A helical minibinder against an archease domain-containing protein

The starting design was a 94-residue minibinder that laid its third helix across an archease domain-containing protein from a Euryarchaeota archaeon, touching a target helix and the strand and loops nearby. All structures and binding effects described here came from computation rather than measurement.

Target sequence: MSWWIMPTTADIGFRAFSDSPMGILRESALALQGIQLSDTGKEFLDGHIRHVAEWSIPFGRLDIERTLVRWLEEVLYNSYVEDKWLVESEIFLDQEYLRAQVLWVDSRDVELEIEVKAVTLHDLVVREISPGEVVSGVEGVPAFEGPGWMAQVVLDI

Starting binder sequence: NEVRELVEDALDFIESVIDAVEDAIENLDDAEELEEELEEAKEEFEVAKGYRYYFEDFDDDEDLEDLVDEASSHFRRLLYALGRLKRKIRKLQQ

The predicted pose of the binder on its target:
Amino acid sequence: MSWWIMPTTADIGFRAFSDSPMGILRESALALQGIQLSDTGKEFLDGHIRHVAEWSIPFGRLDIERTLVRWLEEVLYNSYVEDKWLVESEIFLDQEYLRAQVLWVDSRDVELEIEVKAVTLHDLVVREISPGEVVSGVEGVPAFEGPGWMAQVVLDI
Amino acid sequence: NEVRELVEDALDFIESVIDAVEDAIENLDDAEELEEELEEAKEEFEVAKGYRYYFEDFDDDEDLEDLVDEASSHFRRLLYALGRLKRKIRKLQQ
């Protein structure tokens, strides 16, 4: 599935869509990383060795909104503190925990266009879209007809 | 208690990162923008140190989870800012 930037005046956001809650967690991480990269940064990542790791957080399907936020915070931590830039993930989502098999690249010289200060709770949405239900588009984001999942996240930049 | 110790450990770690960043900036020419960013981080760290006070005298806790979550969020934002600073320092050292 895919994700789309929601431009705002002072902040930036995205909507992500997928067939599953694991998929929405994956797509949201890709959106977070994609928003930050310049064109040069994207080319830099393509030329680098992928490393494998397992990342985990102690939140899961029982509280999917908290899980999404904590997952994105884990991605940011690895990007900024550990210099491990997530480029792909495979999510295993249990009731109480998330485990991810990730591919990461060394991000020390990656050029960013936008820096993220925090993942916010503002206008946070994580929900299942019923078959035949249409979520109206917003500026820059097409409408989506279920079945599926949607995440909407606003980032502090 | 265990929460108090975790908070102290986190603050000690953050302080050590601030000191390392400050030392690295001292060796750079024309680093005024980075010095401003570091000063902002130090101001944020002074606010973060307030959590030491809240957990030091905490005997009967209601909403302990909320306070821990608030402190954790504050520490993460600070670590992200310091990480971004380290990244900028590395670019200038090249």

At the centre, binder Tyr80 rested against target Leu76, Tyr77 and Tyr80, while binder Arg84 paired with target Glu115 and hydrogen-bonded to the Val116 backbone. On one side, binder Asp69, Arg76 and Arg77 formed salt bridges. On the other, binder Arg87, Lys88 and Arg90 reached the target's loops. Each step changed the best binder so far, called the parent sequence.

The first step combined R77L, R87N and R90N, and predicted binding was reduced. The arginines had supplied salt bridges to target Asp156 and Asp83 and hydrogen bonds to a loop backbone. The variant could not be placed reliably, and no single change could be blamed.

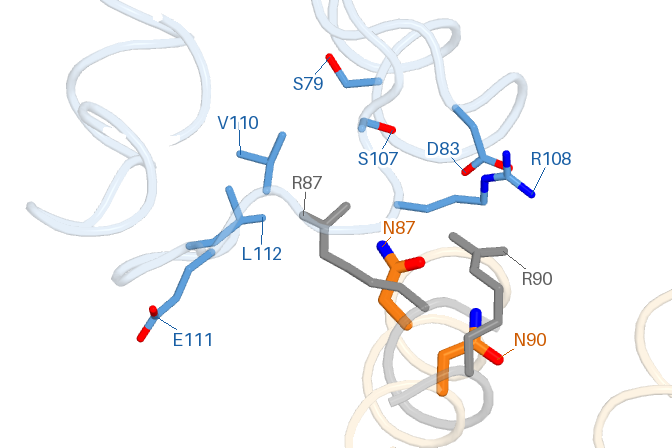
R87N and R90N near target Asp83, Ser107, Arg108 and Val110, with old side chains gray, new ones orange and target residues blue. Here and below, any dashes link polar atoms that lie close in one sampled model; the discussion ignores those that don't recur across predictions.

D69Q, K88Y and R90N together lowered predicted affinity. All three positions lost their salt bridges, and the binder shifted, bringing its Gln69 against target Pro58. New charge pairs formed elsewhere but apparently did not compensate.

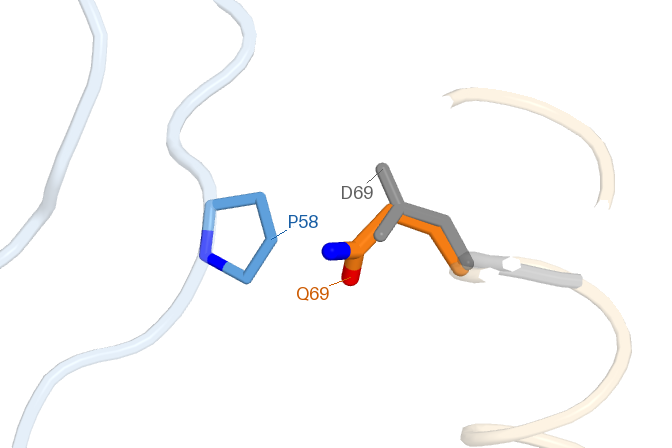
D69Q beside target Pro58, with the old binder laid onto the new pose.

R84A alone reduced predicted binding greatly and left no dependable model of the complex. Besides its polar contacts, the arginine had lain along target Tyr80, Glu115 and Lys117. Alanine has neither that reach nor side-chain hydrogen-bond donors, so the change probably removed an anchor.

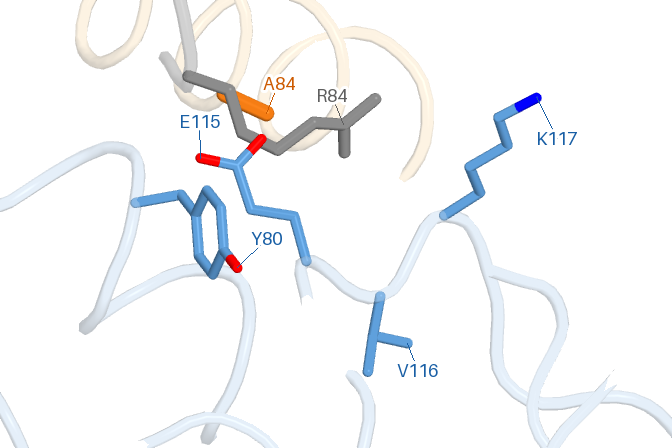
R84A among target Tyr80, Glu115, Val116 and Lys117.

With R77N, predicted affinity was lower. Arginine had packed against target Ala118 and paired with Asp156, whereas asparagine only grazed target Lys117 and Ala118. A short polar side chain seemed a poor way to cover this strand.

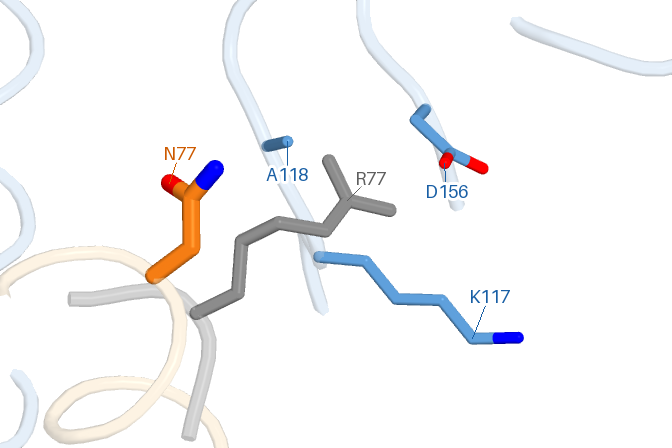
R77N with target Lys117, Ala118 and Asp156.

The next step, G83W, sharply reduced predicted binding. Glycine had sat just within reach of target Tyr80. There was plausibly no room for tryptophan, although the resulting placement was too uncertain to show a clash.

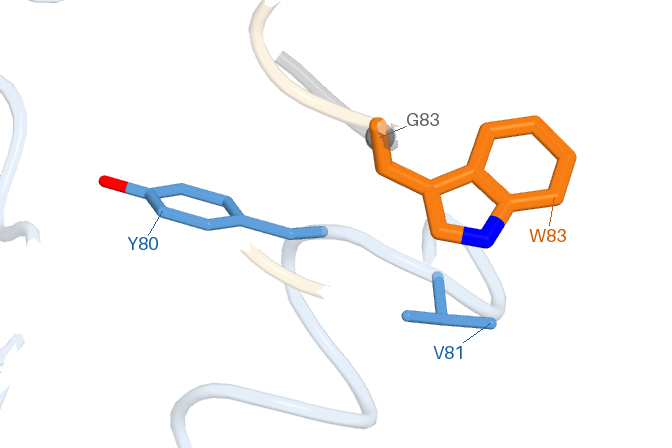
G83W beside target Tyr80 and Val81.

R77Y left predicted binding essentially unchanged and was not kept. Tyrosine gave up the salt bridge to target Asp156 but still covered Ala118, and it hydrogen-bonded to target Glu73 and the Val119 backbone. Positive charge therefore looked dispensable here, provided other contacts replaced it.

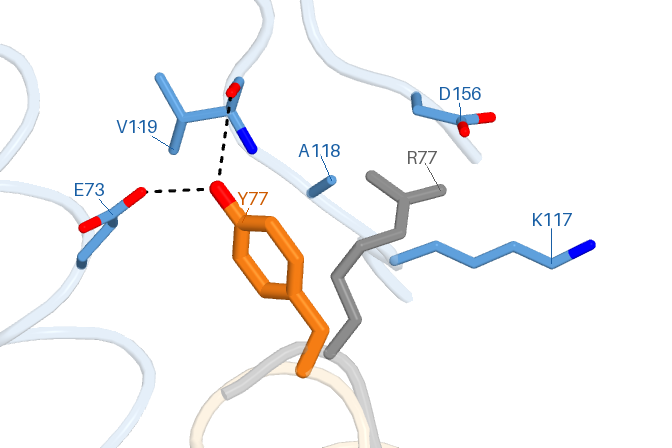
R77Y with target Glu73, Ala118, Val119 and Asp156.

Combining L79Y, K88R and R90Q gave lower predicted affinity. Binder Leu79 had only brushed target Tyr77 and Val81, while binder Lys88 and Arg90 had made salt bridges. Without a trustworthy structure, the effects of added bulk and altered charge pairing remained unresolved.

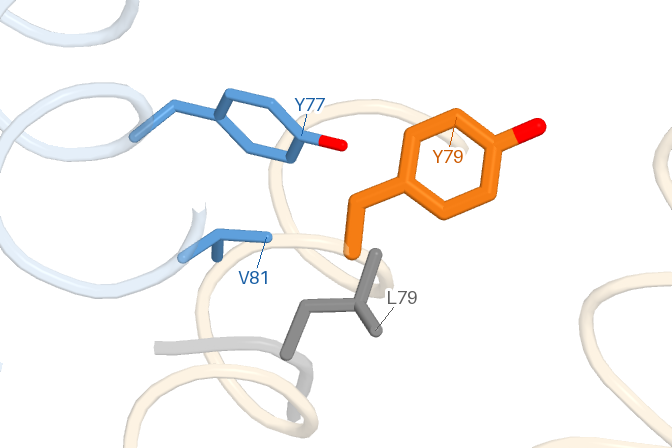
L79Y near target Tyr77 and Val81.

After L79V, Y80L and R87E, predicted affinity was far lower, and the binder had no well-defined position. The step removed the central aromatic ring and put an acid where arginine had donated hydrogen bonds to the target backbone. Either could have been costly, but neither was tested alone.

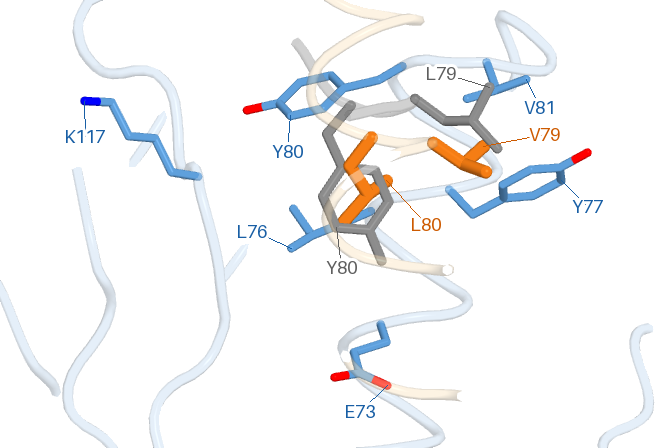
Y80L and L79V with target Leu76, Tyr77, Tyr80 and Val81.

S73H improved predicted binding and entered the parent sequence. Serine had made no lasting contact, but histidine reached target Arg70 and hydrogen-bonded to Glu73, probably filling an unused gap. Its neighbours also rearranged: binder Arg76 paired with target Glu74, binder Arg76 and Leu79 settled against target Tyr77, and binder Arg77 left target Ala118 and Asp156.

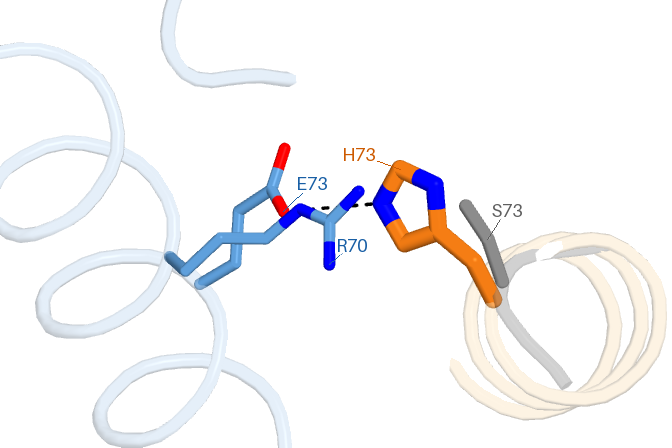
S73H with target Arg70 and Glu73, the old binder superimposed on the new pose.

Changing one basic residue for another, R87K, reduced predicted binding. Arginine had lain against target Tyr80 and Leu112 and hydrogen-bonded to the backbones of Ser107 and Val110, while lysine merely skimmed that loop. Since the charge was preserved, the flat guanidinium group and its several donors were probably what mattered.

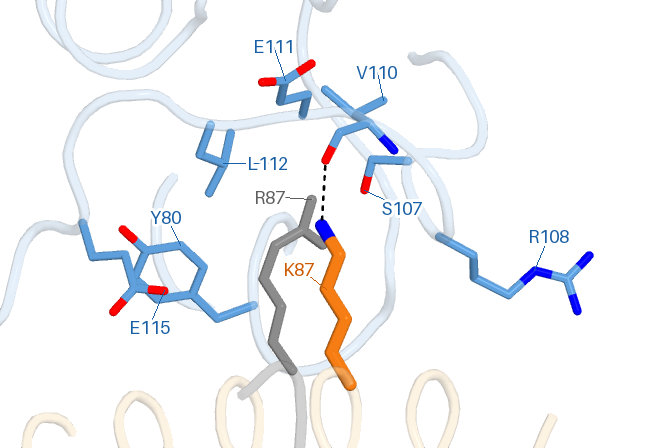
R87K with target Tyr80, Ser107, Val110 and Leu112.

H73N, R76K and R87I brought a large fall in predicted affinity. The replaced residues had held target Glu73, Glu74 and the loop around Val110, respectively. Isoleucine's side chain cannot hydrogen-bond to that loop, but no reliable complex emerged to show which losses occurred.

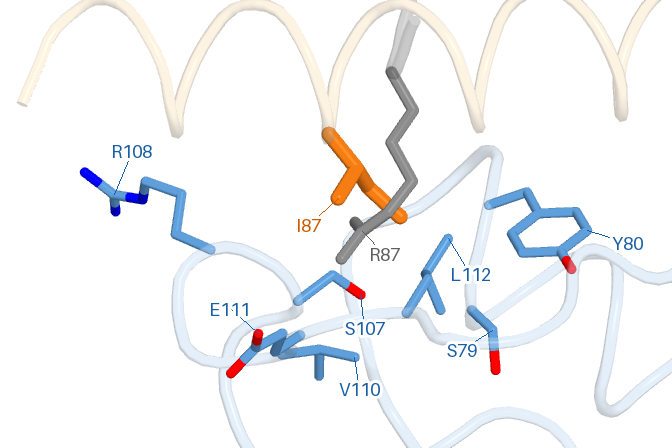
R87I near target Tyr80, Ser107, Val110 and Leu112.

For R76M, R87S and K91M, predicted binding was reduced. Binder Met76 still touched target Tyr77 but could not pair with Glu74, and binder Ser87 lost hold of the loop. Position 91 had no stable partner before or after. The whole binder also moved, further blurring each change's share.

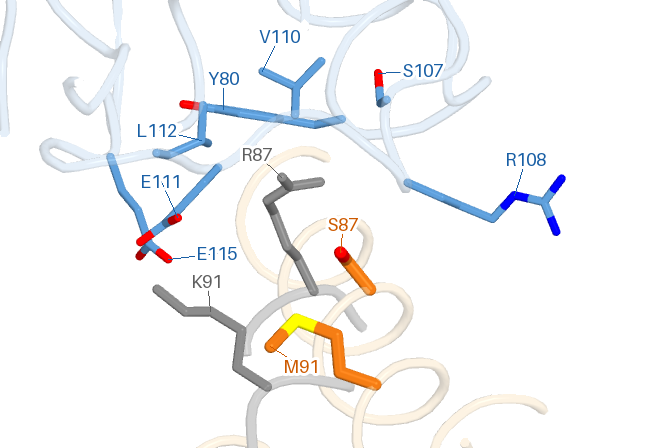
R87S and K91M with target Ser107, Val110, Leu112 and Glu115.

R76Y, R77I and Y80F gave higher predicted affinity, and all three joined His73 in the parent sequence. Binder Tyr76 lay across target Glu73, Glu74 and Tyr77, replacing the Glu74 salt bridge with a hydrogen bond. Binder Ile77 regained contact with target Ala118. Binder Phe80 gave up a backbone hydrogen bond, by then to target Val116, and nestled among target Glu73, Leu76, Tyr77 and Tyr80. Broader nonpolar packing likely outweighed the lost polar contacts, though the credit belonged to the set.

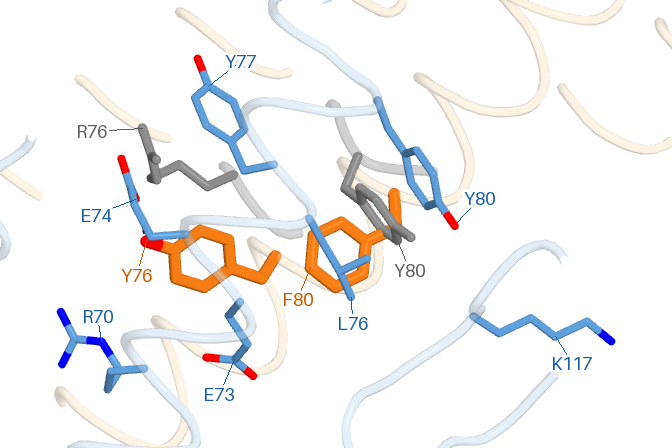
Y80F and R76Y with target Glu73, Glu74, Leu76, Tyr77 and Tyr80.

A step of Y76W, K88R and R90Q lowered predicted affinity. Tryptophan kept contact with target Tyr77 but hydrogen-bonded to Glu73 instead of Glu74, and binder His73 lost its own bond to target Glu73. Binder Gln90 dropped the salt bridge to target Asp83, and binder Arg88 found no partner. These polar losses may together explain the decline.

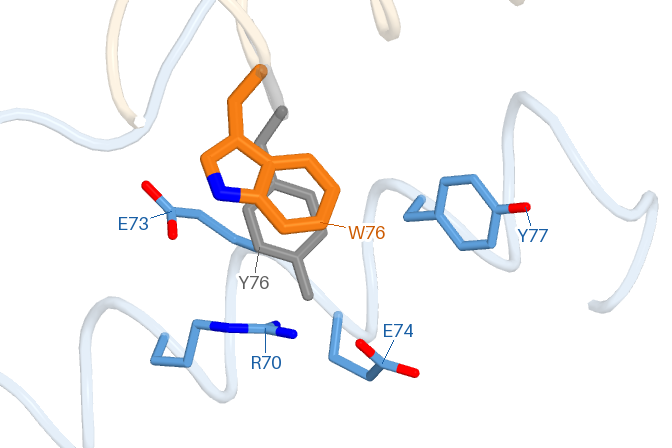
Y76W among target Arg70, Glu73, Glu74 and Tyr77.

With R84E, predicted binding was greatly reduced. Arginine's packing and its hydrogen bond to the target Val116 backbone vanished, leaving a negative charge beside target Glu115. The parent sequence had already lost its Glu115 salt bridge, so the likely causes were those other lost contacts and the new repulsion.

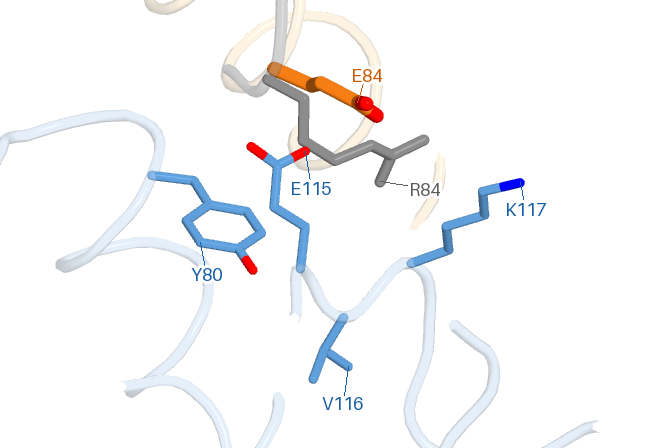
R84E with target Tyr80, Glu115, Val116 and Lys117.

E65Y left predicted affinity about the same, and the parent sequence was retained. Glutamate had not engaged the target, and tyrosine only brushed target Gly60 and Arg61, apparently too lightly to matter.

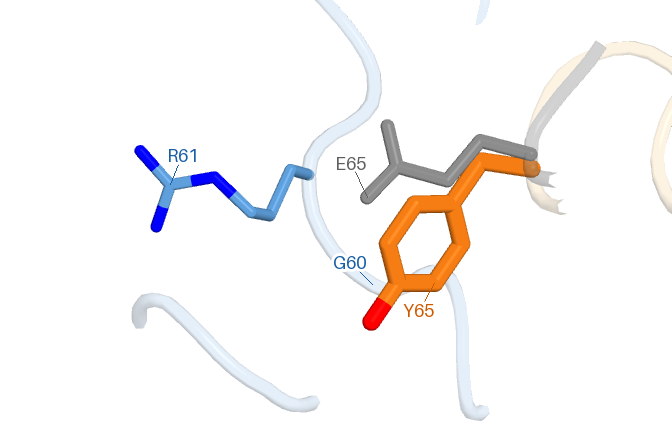
E65Y near target Gly60 and Arg61.

F13Y, K86E and R90K made predicted affinity much lower. Binder Phe13, on the first helix, had touched target Tyr77 and Val81, and binder Lys86 and Arg90 had both paired with target Asp83. None of the replacements held a contact. Reversing a charge near that aspartate was a plausible cause, but it was not isolated.

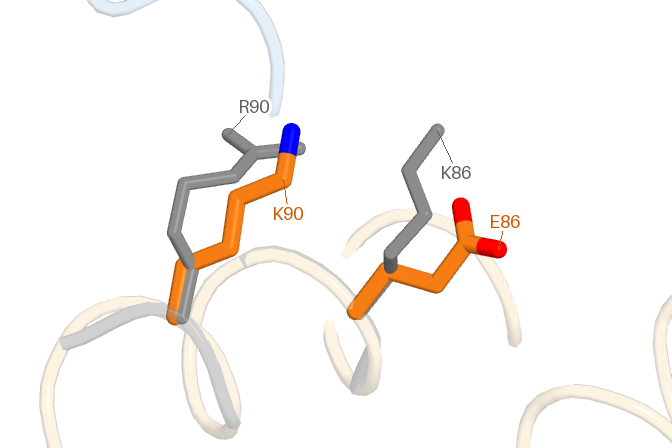
R90K and K86E, with the old binder laid onto the new pose and no target residue close enough to draw.

The best design overall carried S73H, R76Y, R77I and Y80F. Its predicted binding was greatly improved over the start, and its interface was modelled with confidence.

Final binder sequence: NEVRELVEDALDFIESVIDAVEDAIENLDDAEELEEELEEAKEEFEVAKGYRYYFEDFDDDEDLEDLVDEASHHFYILLFALGRLKRKIRKLQQ

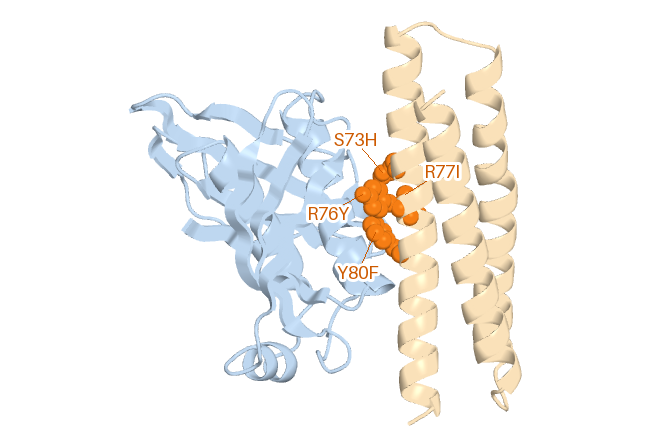
The final complex, with the target pale blue, the binder pale orange and side chains that differ from the start as orange spheres.

For this target, the predictions favor a well-packed centre flanked by specific polar contacts. Binder Tyr76 and Phe80 cover the target helix around Tyr77, supported by binder Phe13 and Leu79, while binder Ile77 covers target Ala118; the choices at 76, 77 and 80 are supported only as a group. Single changes argue for histidine at binder position 73, reaching target Glu73, and for arginine at 84 and 87, where a long side chain can both pack and donate hydrogen bonds to the target backbone. With less direct evidence, the predictions favor binder Lys86 and Arg90 beside target Asp83, and an acid at binder position 69 facing target Arg66.

They disfavor alanine or an acid at binder position 84, even lysine in place of arginine at 87, a short polar residue at 77, and bulk like tryptophan's in place of glycine at 83.